The target was the predicted metal-binding protein related to the C-terminal domain of SecA, from Moraxella atlantae.

Target sequence: MEFDDLIEYLDSDANEFGLSALATHGFLTATLVGKPLANWQAMLFEGHQAQVSPDVLTAIGEWRDELQAALQEDHTIELPFDIDELDELMGAEDFDIDDTALAEWSVGFVDAMYASEDEADDWFADADTEEDVAMLTLPMVLFSGIDEEQDDMQALLQDQDTVRQMAAAMEKNLVELYLLFHTND

Starting minibinder sequence: MSVFEKFKKFVKEFAENIFVVEDEDNGLIFLILRNVDDREGEEILFENAEKLSKKLEEMSKGQYYLFAFIINKGQISKRRKRRKEERKER

Backbone model:
């Protein structure tokens, strides 16, 4: 299955159990920079992975392997959206962070981060690092819209300087999370 | 000790499951409750909100804004489901 076909499938109505292409990238990234998630395909498809085409499952696995190689070899991860385009969108009168690629990607990231209730998969299990993890993941949590009913949080997400600063930190934070969790590999 | 470190120490006296995170450049302090459901988290915040805000205002002379939120798997699952439904409507 070609990569462009995978992206089209993920963003289609045929994808009943998975995430969009952008949110899938966020999910895969979290499984690579954070705690490993042995059953990540099952979590990605909410336990319905047996009903997903083997070609799709294979293509997603190959995609994850490519992201992993880049991270291991170069300590880099490239976001699948342009942060500079976010600056242009924030200039619009009717700007809504929830309509951005950044928000969609962040939903996937946070979904993987909290996918397992097992203590072995808990990013916050080590008291010595738990607050660093909270700080490094804060942008992804806020952009995911997890607490959409709090007025103070909505006001914060409308502050263009705060949004810009947190978005600009995301690639650096991803590398720092990877180093934090994987330095001793 | 910085204002942030003094405030963090004060918060830790009331609840062990609250993370205290600073954004010094924007004058923001975040309280993050984990491993609690919405009801339990809201009770913790309700019992402590006025005390924490008042203490921060005293310590920082009004230079920091305090934000608090709860993170749990139930909220994440609801958010994922909502994004899926919005994708279908677009």
């Amino acid at each position: 299955m070609e990569f462009d076909d995978l992206i089209e499938y993920l963003d289609s109505d045929a994808n009943e159990f998975g995430l969009s292409a952008l949110a899938t990238h966020g999910f895969l990234t979290a499984t690579l920079v954070g705690k490993p998630l042995a059953n990540w395909q099952a979590m990605l498809f909410e336990g319905h992975q047996a009903q997903v085409s083997p070609d799709v499952l294979t293509a997603i696995g190959e995609w994850r392997d490519e992201l992993q190689a880049a991270l291991q070899e170069d300590h880099t991860i490239e976001l699948p959206f342009d942060i500079d385009e976010l600056d242009e969108l924030m200039g619009a009168e009717d700007f809504d962070i929830d309509d951005t690629a950044l928000a969609e990607w962040s939903v996937g990231f946070v979904d993987a981060m909290y996918a397992s209730e097992d203590e072995a998969d808990d990013w916050f299990a080590d008291a010595d690092t738990e607050e660093d993890v909270a700080m490094l993941t804060l942008p992804m949590v806020l952009f995911s819209g997890i607490d959409e009913e709090q007025d103070d949080m909505q006001a914060l997400l409308q502050d263009q300087d705060t949004v810009r600063q947190m978005a600009a930190a995301m690639e650096k934070n991803l590398v720092e999370l990877y180093l934090l969790f994987h330095t001793n590999d | 000790m910085s204002v942030f470190e003094k405030f963090k120490k004060f918060v830790k006296e009331f609840a062990e499951n609250i993370f205290v995170v600073e954004d010094e450049d924007n004058g923001l302090i975040f309280l993050i409750l984990r491993n609690v459901d919405d009801r339990e988290g809201e009770e913790i915040l309700f019992e402590n909100a006025e005390k924490l805000s008042k203490k921060l205002e005293e310590m920082s002379k009004g230079q920091y804004y305090l934000f608090a939120f709860i993170i749990n798997k139930g909220q994440i699952s609801k958010r994922r489901k909502r994004r899926k439904e919005e994708r279908k409507e677009r």

All structures and binding outcomes described here were computational predictions, and none was measured.

## Mutant 1: R80Q

In binder helix 3, R80 formed salt bridges with target E46 and D111, hydrogen-bonded to the backbone of F17 and L44, and lay against L19. With R80Q, the design was expected to be a far weaker binder, and the starting sequence remained the running best. The glutamine could not be placed reliably. Being shorter and neutral, it probably could not replace an arginine that engaged acidic side chains and backbone carbonyls at once.

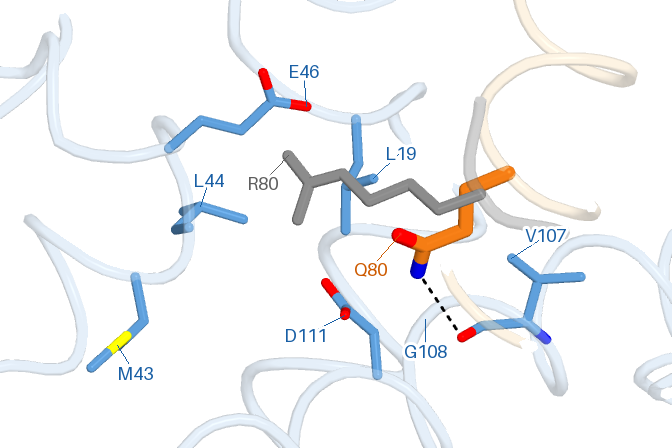
R80Q, with the old side chain in gray, the new one in orange, and target residues including L19, L44, E46 and D111 in blue. The close-ups each come from a single predicted structure, whose polar contacts are dashed; the discussion ignores those that don't recur across predictions.

## Mutant 2: F19W

F19W enlarged an aromatic residue in binder strand 1 that rested on target F124, E130 and A134. Predicted binding was essentially unchanged, and the edit was not kept. Tryptophan retained those partners and added target E131, while binder K73 lost its hydrogen bond to the target A115 backbone. The site apparently had room for a larger ring without benefiting from it.

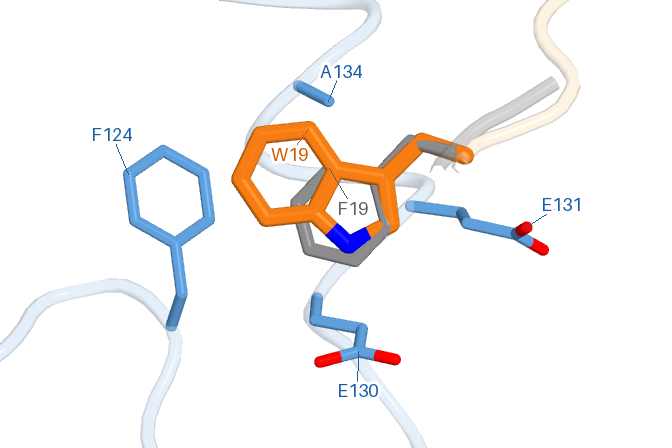
F19W beside target F124, E130, E131 and A134.

## Mutant 3: K84R

K84, in binder helix 3, touched target E16 and hydrogen-bonded to its backbone. The K84R mutant was expected to be a stronger binder and became the running best. Arginine exchanged those contacts for a salt bridge with target E46, and neighboring binder R83 gained one with target D98. The longer reach and broader charged group of arginine probably suited this acidic patch.

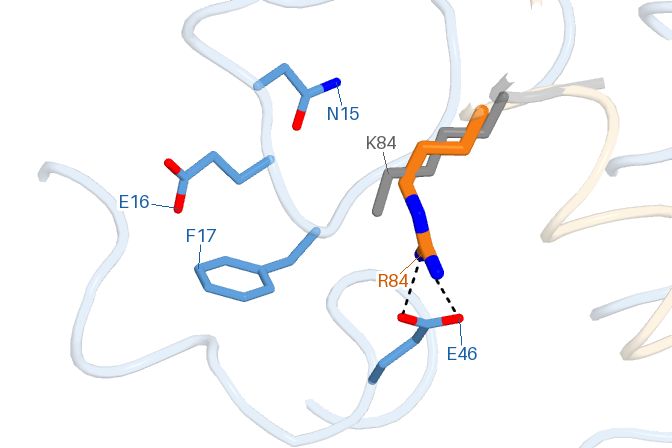
K84R with target N15, E16, F17 and E46.

## Mutant 4: R87S

R87S shortened a residue late in binder helix 3 that lay against target D11 and hydrogen-bonded to the backbone of N15 and G18. A far weaker binder than the running best was expected, so R87 stayed. Serine made no lasting contact with the target. It was likely too short to reach the loop, leaving this end of the helix without its anchor.

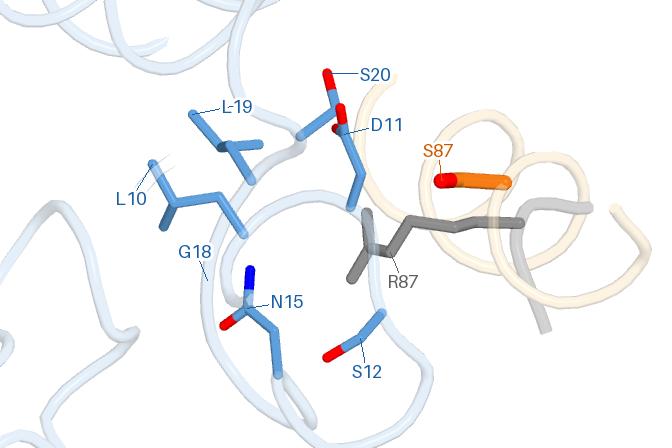
R87S near target D11, N15 and G18.

## Mutant 5: D23P

D23P placed proline in binder strand 1, where aspartate had only grazed target M166. This mutant was expected to be a much weaker binder and was dropped. Proline brushed target M135 and L138, and binder F30 lost contact with target M153. Since aspartate had offered little direct contact, the cost may have come from the backbone: proline lacks an amide hydrogen and often distorts strands.

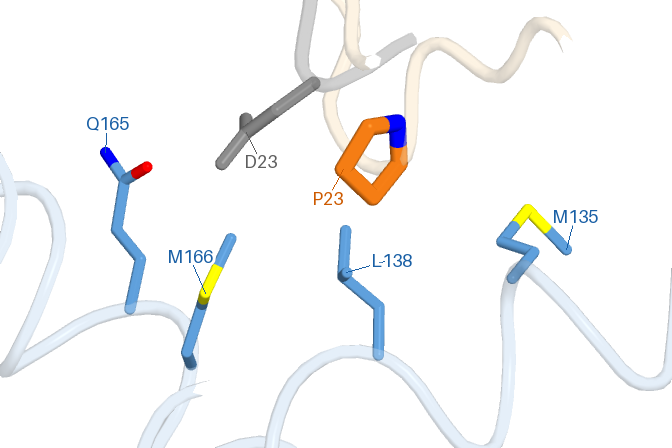
D23P with target M135, L138, Q165 and M166.

## Mutant 6: F69L

F69, in binder strand 3, sat against the hydrophobic target residues L138, V141, L142 and M153. F69L was expected to bind about as well as the running best and was not adopted. Leucine touched target L142 and D147, while binder K73 and R79 gained contacts elsewhere. The aromatic ring appeared dispensable despite its hydrophobic surroundings.

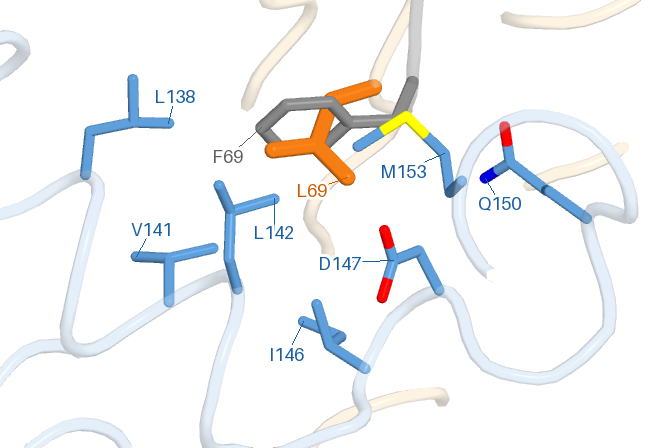
F69L among target L138, V141, L142, D147 and M153.

## Mutant 7: A68I

A68I added bulk in binder strand 3, at a residue whose backbone hydrogen-bonded to target Q150. The result was expected to be a weaker binder, and alanine was retained. Isoleucine lost that bond and made only glancing contact with target D147 and Q150. The branched side chain may have shifted the strand against the target, as a new backbone bond from binder I70 to target D147 suggested.

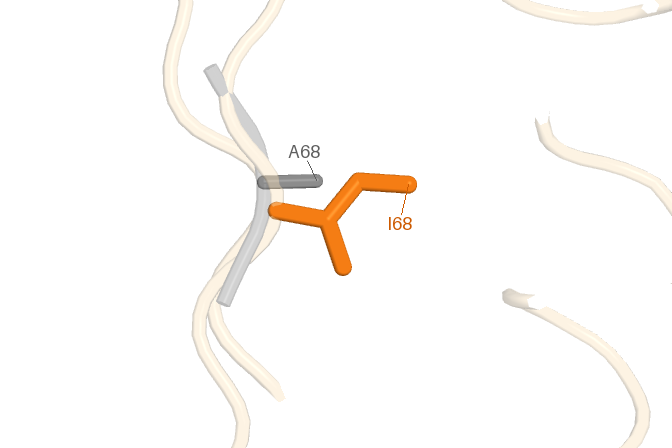
A68I, with no target residue close enough to be drawn.

## Mutant 8: F19I

F19I removed the ring in binder strand 1 that contacted target F124, E130 and A134. Expected to be a stronger binder, this mutant became the running best, carrying both K84R and F19I. Isoleucine stayed against target F124 and E130. Elsewhere, binder K12 gained a salt bridge with target E130 and binder R34 reached target Y114, although other contacts were lost. Given that tryptophan had made little difference, a compact, strand-favoring residue may have helped by letting its neighbors settle differently.

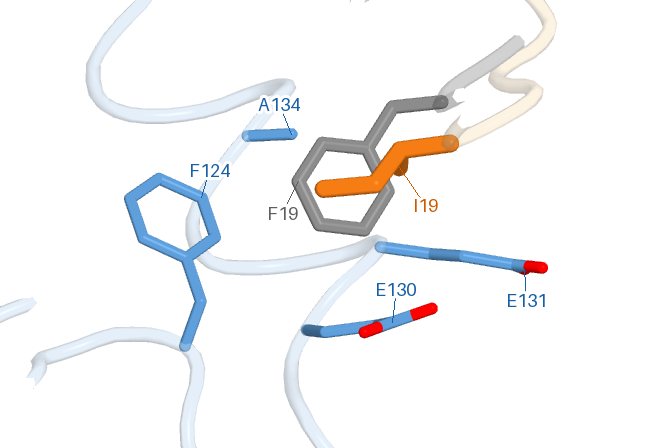
F19I beside target F124, E130, E131 and A134.

## Mutant 9: I71G

I71, in binder strand 3, nestled against target Y114, V141 and I146. Removing its side chain with I71G was expected to give a weaker binder, and the edit was discarded. Glycine kept only a faint contact with target Y114. The likely cause was lost hydrophobic packing, perhaps compounded by a more flexible strand.

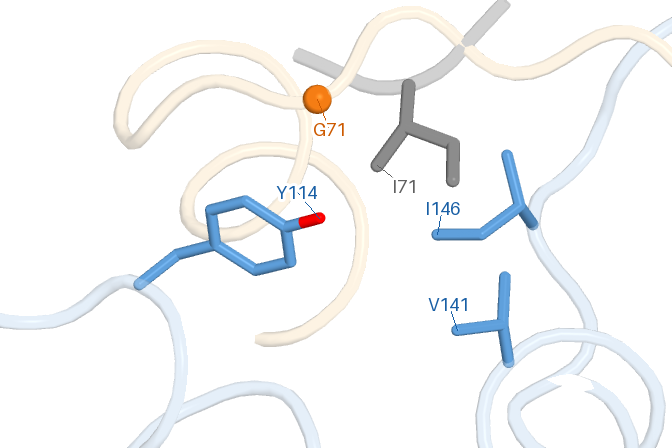
I71G facing target Y114, V141 and I146.

## Mutant 10: R34F

In binder strand 2, R34 formed a salt bridge with target D122 and lay against Y114 and F124. R34F was expected to be a far weaker binder, leaving the running best unchanged. Phenylalanine merely skimmed target Y114. Arginine probably suited this site because it could lie along aromatic rings while pairing with an acid, and the neutral replacement reproduced neither interaction well.

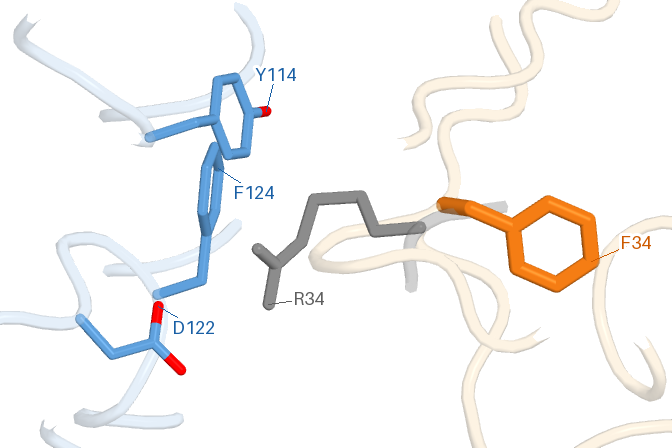
R34F with target Y114, D122 and F124.

## Mutant 11: R83F

R83, in binder helix 3, formed a salt bridge with target E104, touched V107 and hydrogen-bonded to the D98 backbone. R83F left expected binding about the same and was not carried forward. The ring rested on target A103, E104 and V107, and binder R82 picked up a salt bridge with target D98. These contacts may have offset the lost polar interactions.

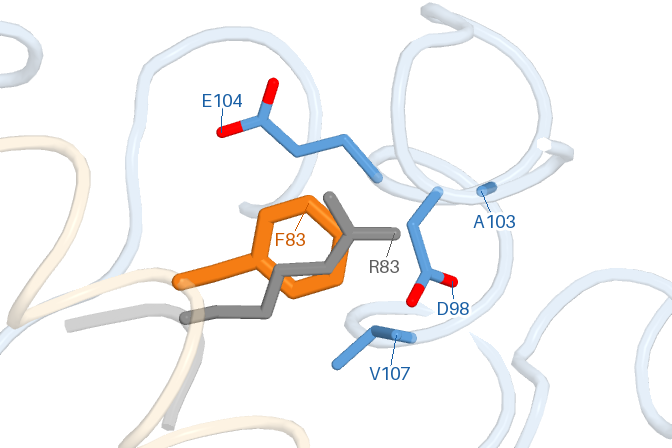
R83F near target D98, A103, E104 and V107.

## Mutant 12: Q75D

Q75D introduced an acid into binder helix 3, where glutamine touched target I146 and hydrogen-bonded to D147. Neither a stronger nor a weaker binder was expected, so Q75 remained. Aspartate gave up those contacts and sat near the like charge of target D147. The contacts did not explain why this was tolerated.

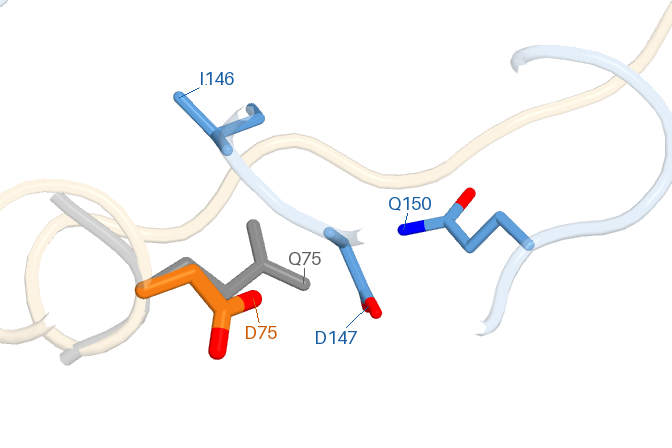
Q75D alongside target I146, D147 and Q150.

## Mutant 13: F69Q

F69Q put a polar residue in binder strand 3, where the ring of the running best touched target L138 and M153. The mutant was expected to be a comparable binder and was not retained. Glutamine still contacted target M153 and added a hydrogen bond to D147. Together with the leucine result, this suggested that the position bordered both polar and hydrophobic surface and could use either.

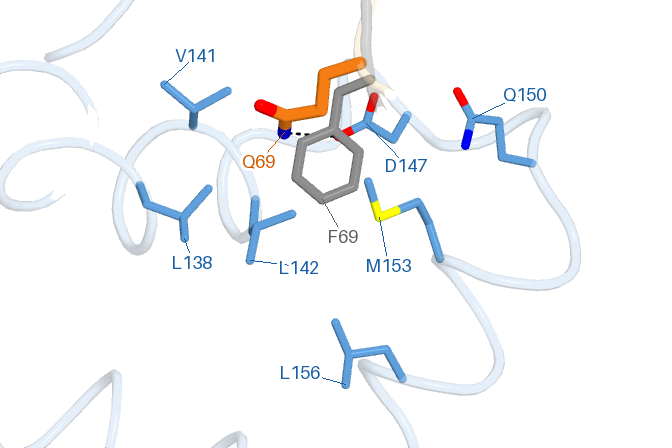
F69Q among target L138, D147, Q150 and M153.

## Mutant 14: I76V

I76, in binder helix 3, fitted against target V110, D111, Y114 and I146. Trimming it by one carbon with I76V was expected to yield a weaker binder, and isoleucine stayed. Valine touched the same residues, although binder R34 lost contact with target Y114. The smaller side chain probably filled the pocket less completely.

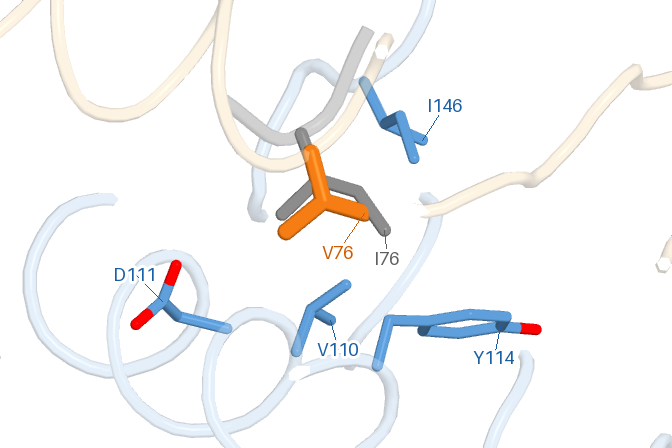
I76V against target V110, D111, Y114 and I146.

## Mutant 15: V20I

V20I enlarged a residue in binder strand 1 that had only marginal contact with target E131. The prediction was for a weaker binder, and the edit was set aside. Isoleucine remained just as peripheral, while the salt bridge between binder K12 and target E130 disappeared. The added bulk may have disturbed nearby binder residues without supplying useful contact of its own.

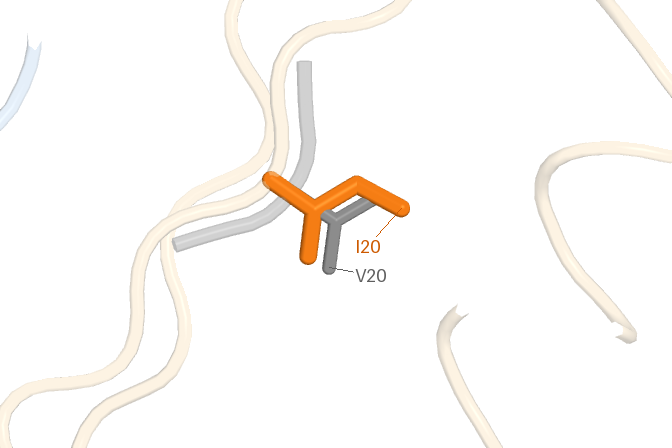
V20I, with no target residue near enough to be shown.

## Mutant 16: V21I

V21I enlarged the next residue in binder strand 1, which rested on target M135. This mutant was expected to be a stronger binder, and V21I joined K84R and F19I in the running best. Isoleucine kept target M135 and extended to E131 and A134. Unlike position 20, this side chain was already seated on the target helix, so the extra carbon likely improved packing directly.

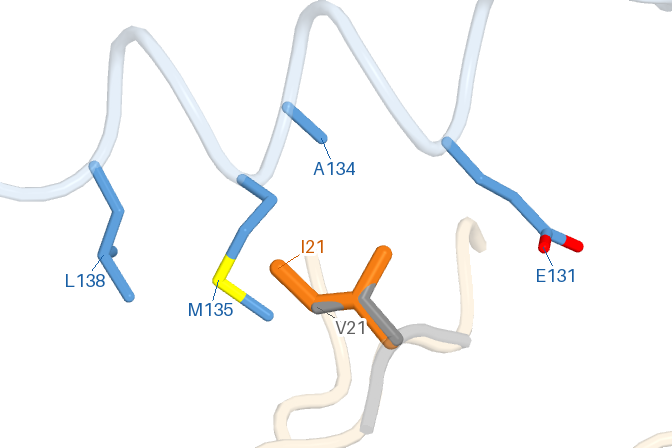
V21I with target E131, A134, M135 and L138.

## Mutant 17: E13K

E13K reversed a charge in binder helix 1, at a residue with no persistent target contact. Expected binding stayed level with the running best, and the edit was not taken up. Lysine did not engage the target either. An added positive charge apparently offered little when it had no acidic partner on the target.

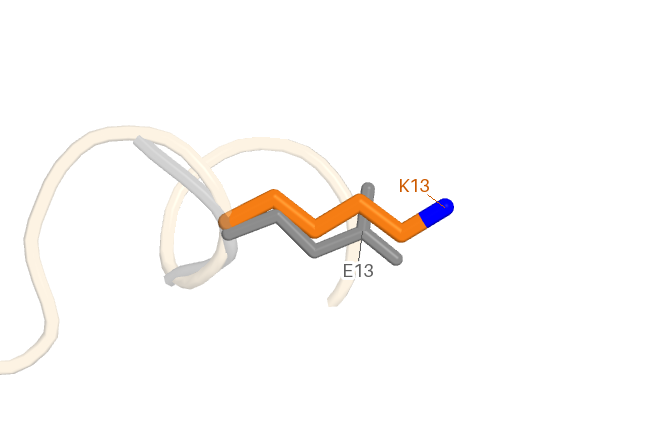
E13K, with no target residue within drawing range.

## Mutant 18: L33N

L33N made a hydrophobic residue in binder strand 2 polar, at a position with no stable target contact. A weaker binder was expected, and L33 was kept. Asparagine also stayed clear of the target, but contacts shifted elsewhere, including the loss of packing between binder I71 and target I146. Leucine may have supported the binder's own fold and thereby held the interface residues in place.

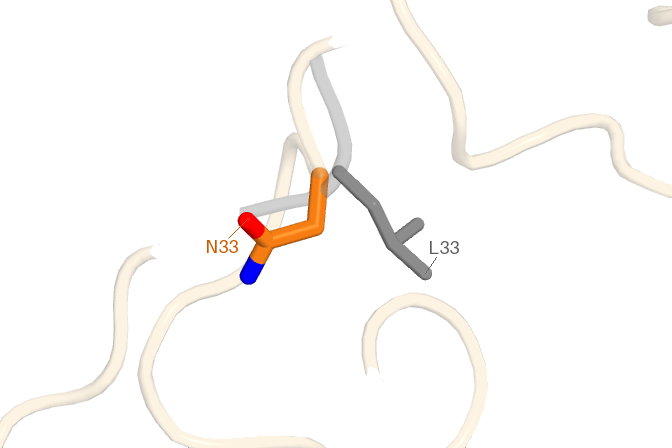
L33N, with no target residue close enough to appear.

## Final design and target preferences

The best design overall was mutant 16, which combined F19I, V21I and K84R. It was expected to be a far stronger binder than the starting design, and its interface was predicted with confidence.

Final sequence: MSVFEKFKKFVKEFAENIIVIEDEDNGLIFLILRNVDDREGEEILFENAEKLSKKLEEMSKGQYYLFAFIINKGQISKRRKRRREERKER

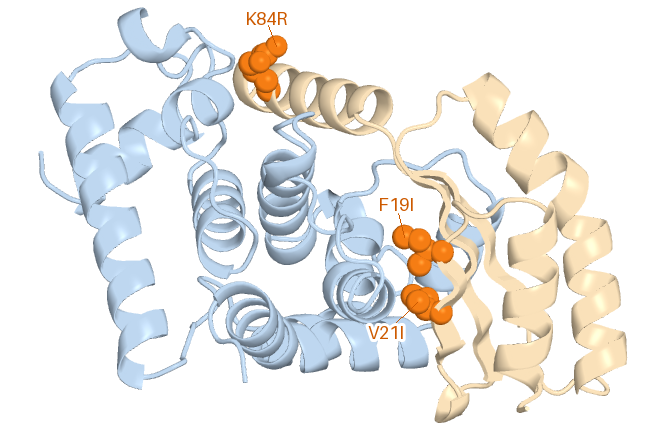
The final complex, with the target in pale blue, the binder in pale orange, and the side chains changed by F19I, V21I and K84R as orange spheres.

The predictions favored arginine at binder positions 34, 80, 84 and 87, where it could reach target D122, E46 and D111 or the backbone of the loop around N15 to G18. They also favored isoleucine at binder positions 71 and 76, against target Y114 and I146, and at positions 19 and 21, along target F124 and the helix spanning E130 to M135. Binder positions 13, 69, 75 and 83 tolerated the replacements tried, so a modelled contact alone did not make a residue essential.

The changes most strongly disfavored were replacing binder R34, R80 or R87 with the neutral residues tried and placing proline at position 23. The predictions also argued against shrinking binder I71 or I76, adding bulk at V20 or A68, and making L33 polar.